Interface edits in a nanobody designed against an Rrf2 family regulator

The target was an Rrf2 family transcriptional regulator from Bacteroides cellulosilyticus. The site spanned helix, strand and loop segments, offering both charged side chains and exposed backbone to the binder, a 120-residue nanobody.

Target sequence: MLTELTQTAIAVLCDISAGSHPYRTAQLHIDPEYLIGILTKLETGGLVRHRDTSFAETLSSYELVRPYTSISLLDILETLDEHLNCNYPTSEEMYQQYRAAANRLGIINHMTRIYLSEIKLNDL

Starting nanobody: EVQLVESGGGLVQAGGSLRLSCAASGFTVSSANTYWYRQAPGKEREWVAAIIQSGSTSYADSVKGRFTISRDNSKNTVYLQMNSLKPEDTAVYYCNVGVKQPTGRFAHYWGQGTQVTVSS

Modelled complex:
């Protein structure tokens, strides 16, 4: 299922999207240092940006780079390096060792990516 | 001093193509996250495309399959190739970069914009 890191990142993105009140993140009692770390990961992955210089490190200092309807759960997972192992291509060695099972695993990974990409931040 | 210069805009007929350039100085584009935005008169700025440090790309739904973002590290330039242009693509296009500072924080810079006009 989703890790605590991923669930916290979703809460952060939703509150940034809402703009006025950190409703979800307030309920989580997030350590400020942990929050800064999440914001740094999200900015490195290109999902958020700091609004301006000299501002405090709060959610109100950040904005979404793109509309919340265009950010998928797959985007969030990949930004956090928590892609559920669905990003690995099926290798020729796997086909040699596992044959038909390797084909099935490749289909599962592909479908997992599709389903994750269909879940948008506005669904969360 | 960080500078961004957008170019490549102009007037084009519907169905045509343009390639926008965002030429950077004062930082290396391969070390930055680069975004294209556009703003039509009387409308809010909207995100178009991104290429992040890793090389991963993303696009707004309205441009997927028609626009391609890329970068040329040797020219320190990010491009937006725009194909199958529609009148709805008419806007001023801006590049924005997020540059990671030694402190670990990002500083963001905007270009001046380049006009794209698509006639029907």
């Amino acid at each position: 299922m989703l890790t605590e890191l991923t669930q916290t990142a979703i809460a952060v993105l939703c509150d940034i999207s809402a703009g006025s009140h950190p409703y979800r993140t307030a309920q989580l009692h997030i350590d400020p240092e942990y929050l800064i770390g999440i914001l740094t990961k999200l900015e490195t992955g290109g999902l958020v940006r700091h609004r301006d210089t000299s501002f405090a490190e709060t959610l109100s200092s950040y904005e979404l780079v793109r509309p919340y309807t265009s950010i998928s759960l797959l985007d969030i997972l990949e930004t956090l390096d928590e892609h559920l192992n669905c990003n690995y291509p099926t290798s020729e060695e796997m086909y040699q060792q596992y044959r038909a099972a390797a084909n099935r695993l490749g289909i599962i990974n592909h479908m997992t990516r599709i389903y994750l990409s269909e879940i948008k931040l506005n669904d969360l | 001093e960080v500078q961004l210069v957008e170019s490549g805009g102009g007037l084009v007929q519907a169905g045509g193509s343009l390639r926008l350039s965002c030429a950077a100085s004062g930082f290396t584009v391969s070390s930055a996250n680069t975004y294209w935005y556009r703003q039509a008169p009387g409308k809010e700025r909207e995100w178009v495309a991104a290429i992040i440090q890793s090389g991963s790309t993303s696009y707004a739904d309205s441009v997927k399959g028609r626009f391609t973002i890329s970068r040329d590290n040797s020219k320190n330039t990010v491009y937006l190739q725009m194909n199958s242009l529609k009148p709805e693509d008419t806007a001023v296009y801006y590049c924005n970069v997020g540059v990671k500072q030694p402190t670990g924080r990002f500083a963001h810079y905007w270009g001046q914009g380049t006009q794209v006009t698509v006639s029907s």

Residues were numbered sequentially along each chain, not by an antibody scheme. Each round applied script-chosen edits to the parent, the best design so far. All structures and outcomes came from comparing computed complexes, and none was measured.

Round 1 changed tyrosine 35 to glutamate in CDR1, the first binding loop, and glutamine 53 to methionine in CDR2. The tyrosine had rested against target Val65, and the glutamine had grazed target Thr44. With these edits included, the binder was predicted to fall far short of the parent. No reliable pose emerged, possibly because a carboxylate was a poor substitute for a ring against nonpolar valine.

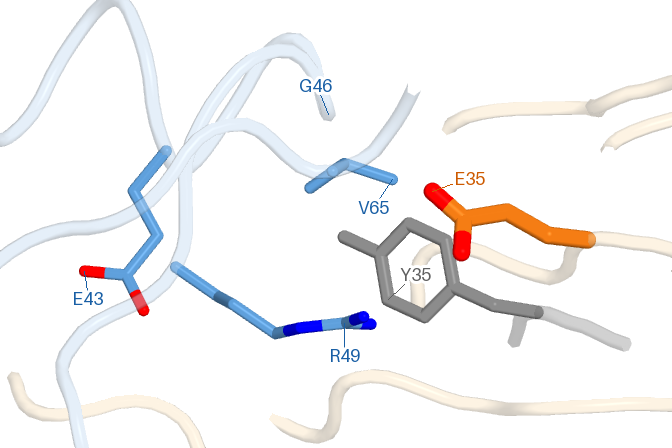
Tyrosine 35 to glutamate, with the old side chain gray, the new one orange, and target Glu43, Gly46, Arg49 and Val65 blue. Throughout, dashed lines are the polar contacts of just the one model drawn; a bond that most other predictions lack is treated as absent in the text.

Round 2 changed asparagine 96 to tryptophan and lysine 100 to threonine in CDR3, where the old residues had lightly touched target Arg49 and Thr44, respectively. The predicted effect on affinity was strongly detrimental. The binder could not be placed with confidence, so crowding by the bulky tryptophan remained a conjecture.

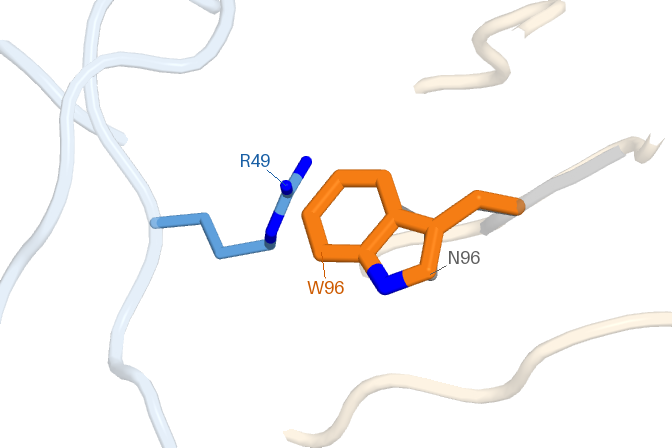
Asparagine 96 to tryptophan, overlaid on the parent's pose beside target Arg49.

Round 3 changed tyrosine 35 to phenylalanine and asparagine 96 to arginine, replacing the ring on target Val65 and the amide near target Arg49. In this binder, the pair sharply reduced modelled binding. The pose was uncertain, but either the missing hydroxyl or a new positive charge near the target arginine could have been responsible.

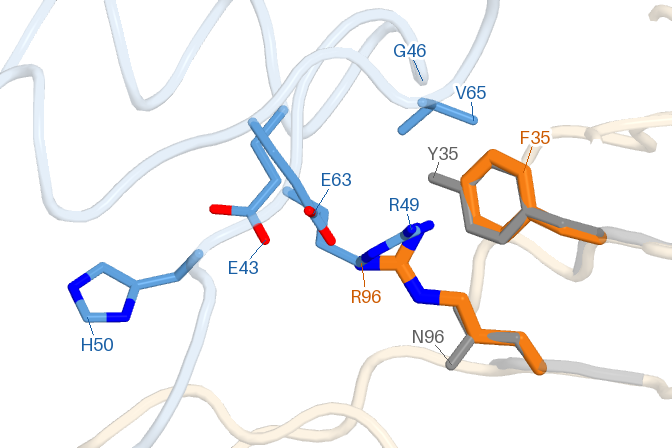
Asparagine 96 to arginine and tyrosine 35 to phenylalanine, overlaid on the parent's pose near target Gly46, Arg49 and Val65.

Round 4 changed tyrosine 35 to tryptophan, serine 58 to phenylalanine and phenylalanine 106 to tyrosine. Besides the tyrosine's contact with target Val65, the CDR2 serine had hydrogen-bonded to target Arg66, and the CDR3 phenylalanine had covered target Glu43 and Thr44. The variant was expected to bind far more weakly than the parent. It found no dependable pose, perhaps because the larger side chains did not all fit.

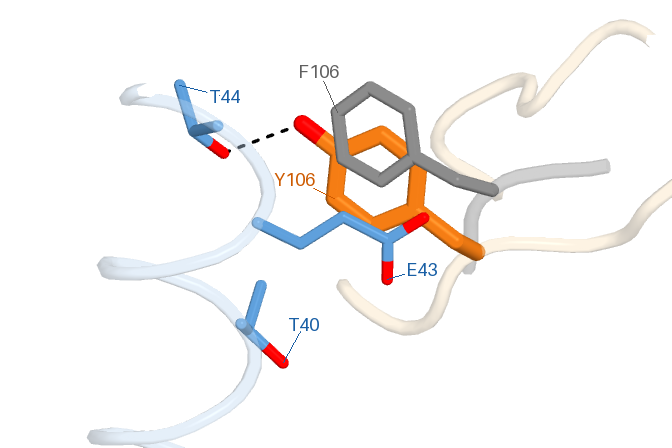
Phenylalanine 106 to tyrosine beside target Thr40, Glu43 and Thr44.

Round 5 changed isoleucine 52 to valine, serine 58 to tyrosine and arginine 105 to lysine. In CDR2, the isoleucine had lain against target Gly45 and the serine had bonded to target Arg66. The CDR3 arginine had formed a hydrogen bond with target His50 and a salt bridge with target Glu57. Carrying these edits, the binder was predicted to underperform the parent badly. Its contacts could not be assigned. Lysine kept the charge but lacked arginine's reach and broad hydrogen-bonding tip, which may have mattered, as may the added bulk at position 58.

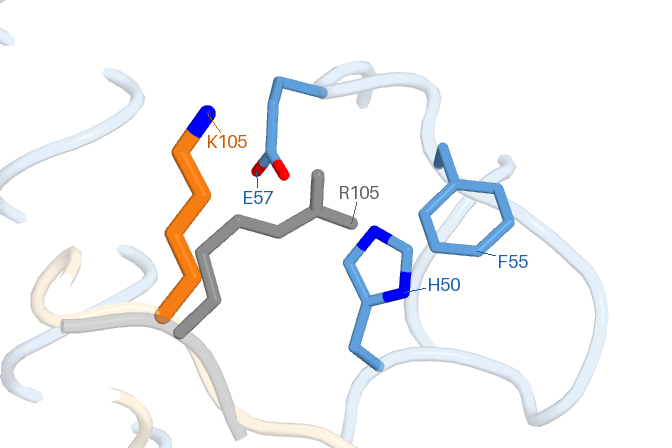
Arginine 105 to lysine beside target His50, Phe55 and Glu57.

Round 6 changed isoleucine 52 to valine, serine 54 to arginine and histidine 108 to tyrosine. The isoleucine had contacted target Gly45, the CDR2 serine had lacked a steady partner, and the CDR3 histidine had leaned on target Arg49. The computed effect on affinity was beneficial, and the variant became the parent.

Binder Tyr108 kept that packing and added a hydrogen bond to target Glu43, while binder Arg54 bonded to the backbone of target Glu78. Binder Val52 only skimmed target Gly45 and Gly46, and the unedited binder Asn96 gained a hydrogen bond to target Arg49. The longer side chains plausibly reached polar partners that the old ones could not, although no edit was tested alone.

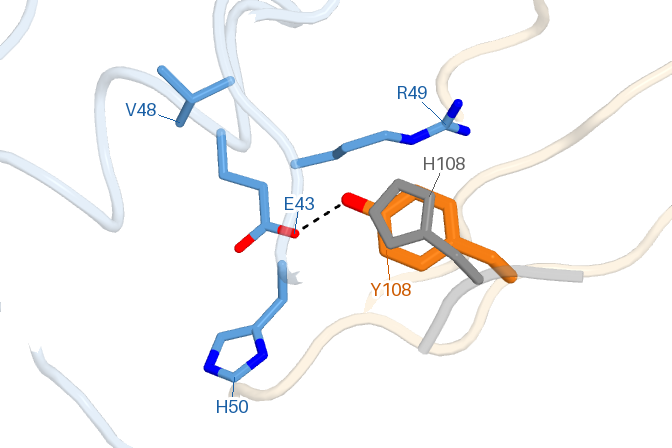
Histidine 108 to tyrosine beside target Glu43, Val48, Arg49 and His50.

Round 7 changed asparagine 33 to arginine, tyrosine 35 to arginine and tyrosine 108 to glutamine. The CDR1 asparagine had hydrogen-bonded to the backbone of target Glu43 and Thr44, while the tyrosines had engaged target Val65, Glu43 and Arg49. Together, the edits greatly reduced predicted binding. No credible pose remained, possibly because flexible polar chains replaced the rings and brought positive charge near target arginines.

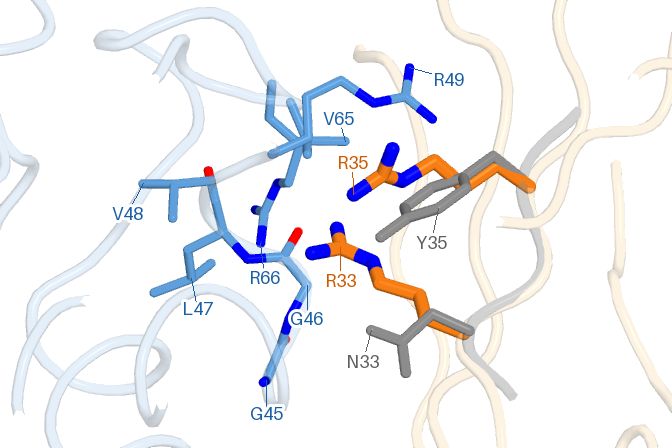
Asparagine 33 to arginine and tyrosine 35 to arginine, overlaid on the parent's pose near target Gly46, Arg49, Val65 and Arg66.

Round 8 changed serine 58 to asparagine and asparagine 96 to leucine. In this parent, the serine had only brushed target Arg66, and the asparagine had bonded to target Arg49. The variant was expected to bind more strongly than the parent, and it was carried forward.

Binder Asn58 lay against target Arg66 and hydrogen-bonded to target Asp75, while binder Leu96 packed against target Arg49. Binder Tyr35 settled onto target Gly46 and bonded to its backbone, though the binder's framework Tyr37 lost its bond to target Arg49. The amide's extra reach may have helped, and the hydrocarbon stem of target Arg49 may have suited a modest nonpolar neighbor.

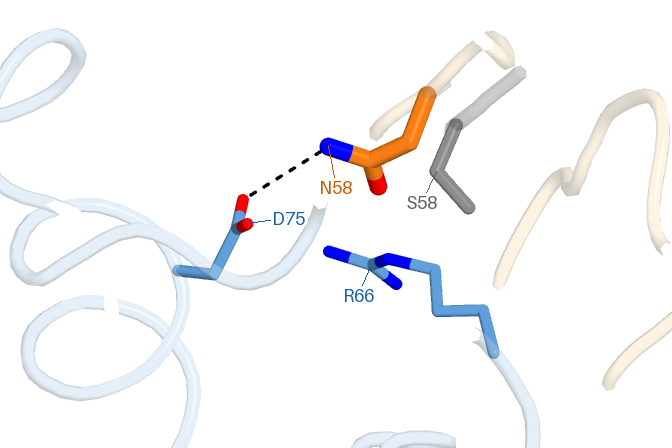
Serine 58 to asparagine beside target Arg66 and Asp75.

Round 9 changed asparagine 33 to leucine, tyrosine 35 to serine and arginine 105 to leucine. The CDR1 pair had held the target backbone at Glu43, Thr44 and Gly46, and the arginine had engaged target His50 and Glu57. With these edits, the binder was predicted to trail the parent by a wide margin. Its placement was unresolved, plausibly because leucine side chains could not hydrogen-bond and serine was too short to stand in for tyrosine.

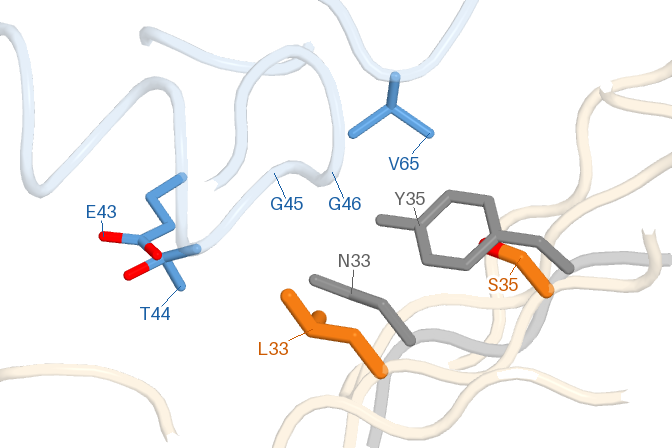
Asparagine 33 to leucine and tyrosine 35 to serine beside target Glu43, Thr44, Gly46 and Val65.

Round 10 changed phenylalanine 106 to leucine and tyrosine 108 to tryptophan. Both rings had touched target Glu43, the first also meeting target Thr44 and the second target Arg49. The modelled effect on affinity was detrimental. The new residues kept those contacts, but binder Asn33 lost its bond to the backbone of target Glu43, and binder Leu96 came away from target Arg49. The altered shapes may have disturbed the surrounding fit.

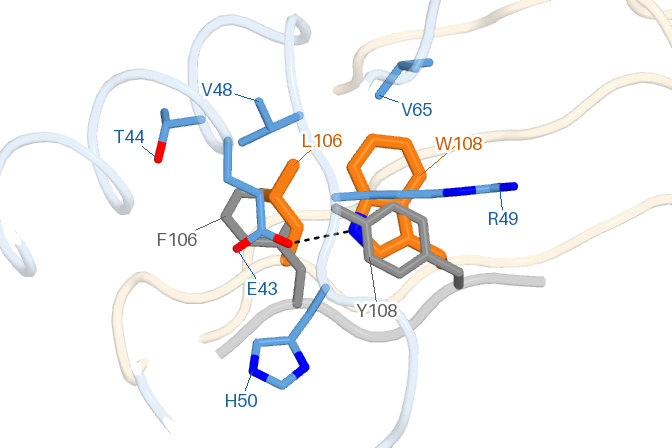
Tyrosine 108 to tryptophan and phenylalanine 106 to leucine beside target Glu43, Thr44 and Arg49.

Round 11 changed asparagine 33 to leucine, asparagine 58 to aspartate and arginine 105 to tyrosine. Their respective target partners had been the Glu43 and Thr44 backbone, Arg66 and Asp75, and His50 and Glu57. In this binder, the combination severely reduced computed binding. It gave no trustworthy pose. Aspartate may have repelled target Asp75, while the other edits removed groups needed for the backbone bonds and salt bridge.

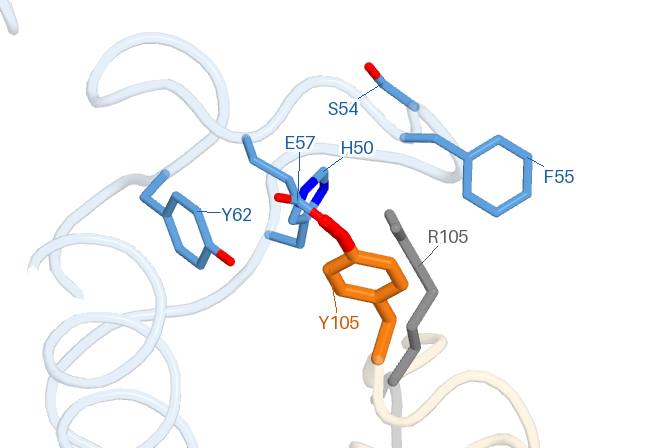
Arginine 105 to tyrosine beside target His50, Phe55, Glu57 and Tyr62.

Round 12 changed asparagine 33 to aspartate, tyrosine 35 to lysine and tyrosine 108 to arginine. The old residues had bonded along the target stretch from Glu43 to Gly46, with the rings also against target Val65 and Arg49. The variant was expected to show much weaker binding than the parent. Without a settled pose, lost aromatic packing and poorly placed charges were only possible explanations.

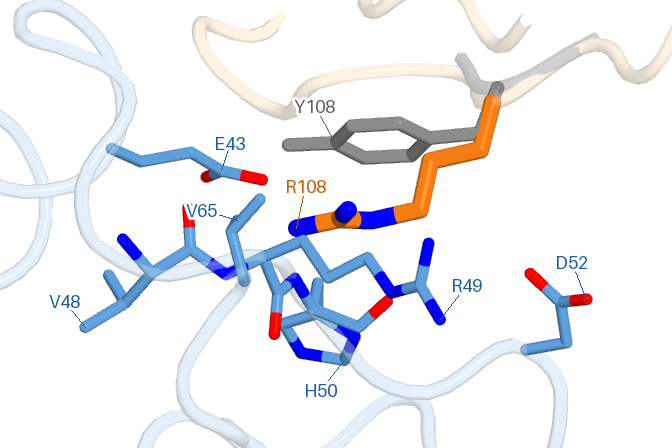
Tyrosine 108 to arginine, overlaid on the parent's pose near target Glu43, Arg49 and Asp52.

Round 13 changed phenylalanine 106 to tryptophan and alanine 107 to glutamate in CDR3. The phenylalanine had covered target Glu43 and Thr44, whereas the alanine had made no lasting contact. With both edits, predicted binding tracked the parent closely, and the parent was retained. The tryptophan covered the same residues and the glutamate found no steady partner, suggesting room for a larger ring but little to gain from it.

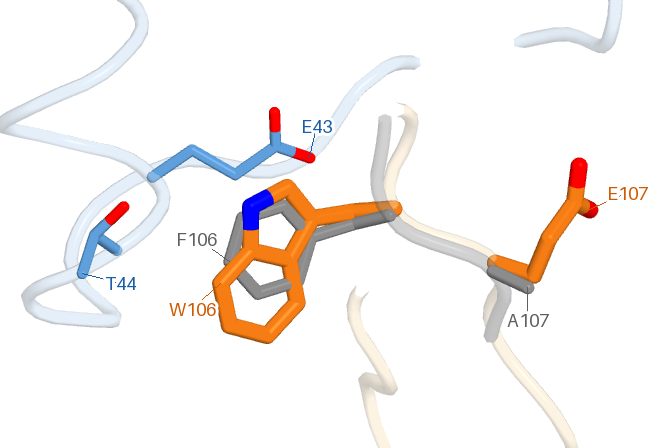
Phenylalanine 106 to tryptophan and alanine 107 to glutamate beside target Glu43 and Thr44.

Round 14 changed tyrosine 35 to histidine and tyrosine 108 to glutamate. The former had contacted target Gly46 and Val65, the latter target Glu43 and Arg49. The predicted effect on affinity was highly detrimental. No convincing complex emerged. Histidine may have been too short to reach the target backbone, and glutamate may have repelled target Glu43.

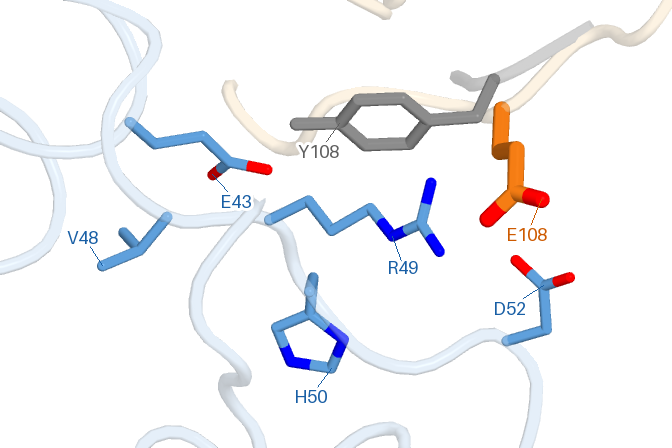
Tyrosine 108 to glutamate, overlaid on the parent's pose near target Glu43, Arg49 and His50.

Round 15 changed asparagine 58 to serine and phenylalanine 106 to leucine. The asparagine had engaged target Arg66 and Asp75, and the ring target Glu43 and Thr44. In this binder, the pair reduced predicted binding. The serine merely grazed target Arg66, and the leucine kept only target Glu43. Binder Tyr35 lost its bond to target Gly46 and binder Trp47 its contact with target Ser70, although binder Arg105 gained packing against target His50. The smaller side chains probably loosened the fit.

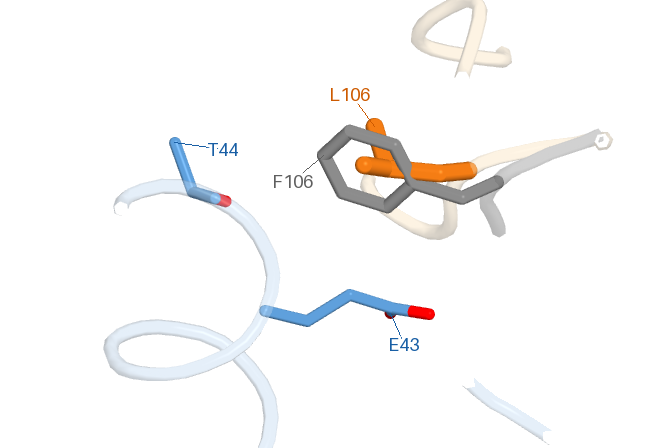
Phenylalanine 106 to leucine beside target Glu43 and Thr44.

The best design was the round 8 variant, predicted to bind far better than the start, with moderate confidence in its interface. It carried isoleucine 52 to valine, serine 54 to arginine, serine 58 to asparagine, asparagine 96 to leucine and histidine 108 to tyrosine.

Final nanobody: EVQLVESGGGLVQAGGSLRLSCAASGFTVSSANTYWYRQAPGKEREWVAAIVQRGSTNYADSVKGRFTISRDNSKNTVYLQMNSLKPEDTAVYYCLVGVKQPTGRFAYYWGQGTQVTVSS

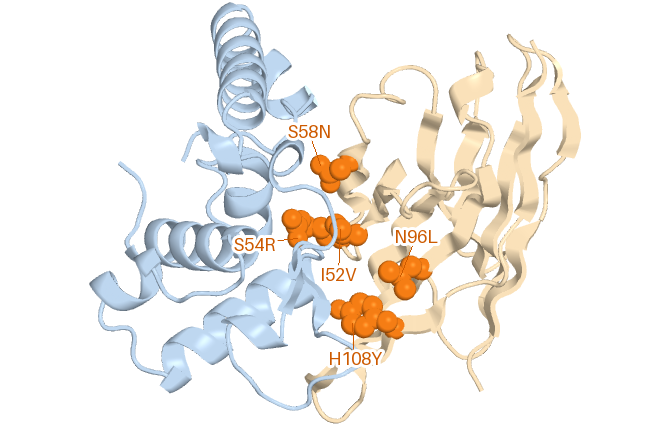
The final complex, with the target pale blue, the binder pale orange and side chains that differ from the start as orange spheres.

Because edits always came in groups, the preferences at single positions were inferences. The predictions favored keeping binder Asn33 and Tyr35 to bond with the target backbone from Glu43 to Gly46, and binder Arg105 to engage target His50 and Glu57. They also favored a tyrosine at binder position 108 spanning target Glu43 and Arg49, a medium-sized nonpolar residue at 96, a neutral amide at 58 and an aromatic ring at 106. Binder Arg54 extended the interface to target Glu78. The binder's framework Tyr37 and Trp47 contacted target Val65 to Pro67, and its Lys64 lay near the like-charged target Lys120, but none of these framework residues was varied.

The predictions disfavored every combination that replaced binder Asn33, Tyr35 or Arg105. They also argued against aromatics or aspartate at 58, tryptophan or arginine at 96, leucine at 106, and tryptophan or, more strongly, glutamine or a charged residue at 108.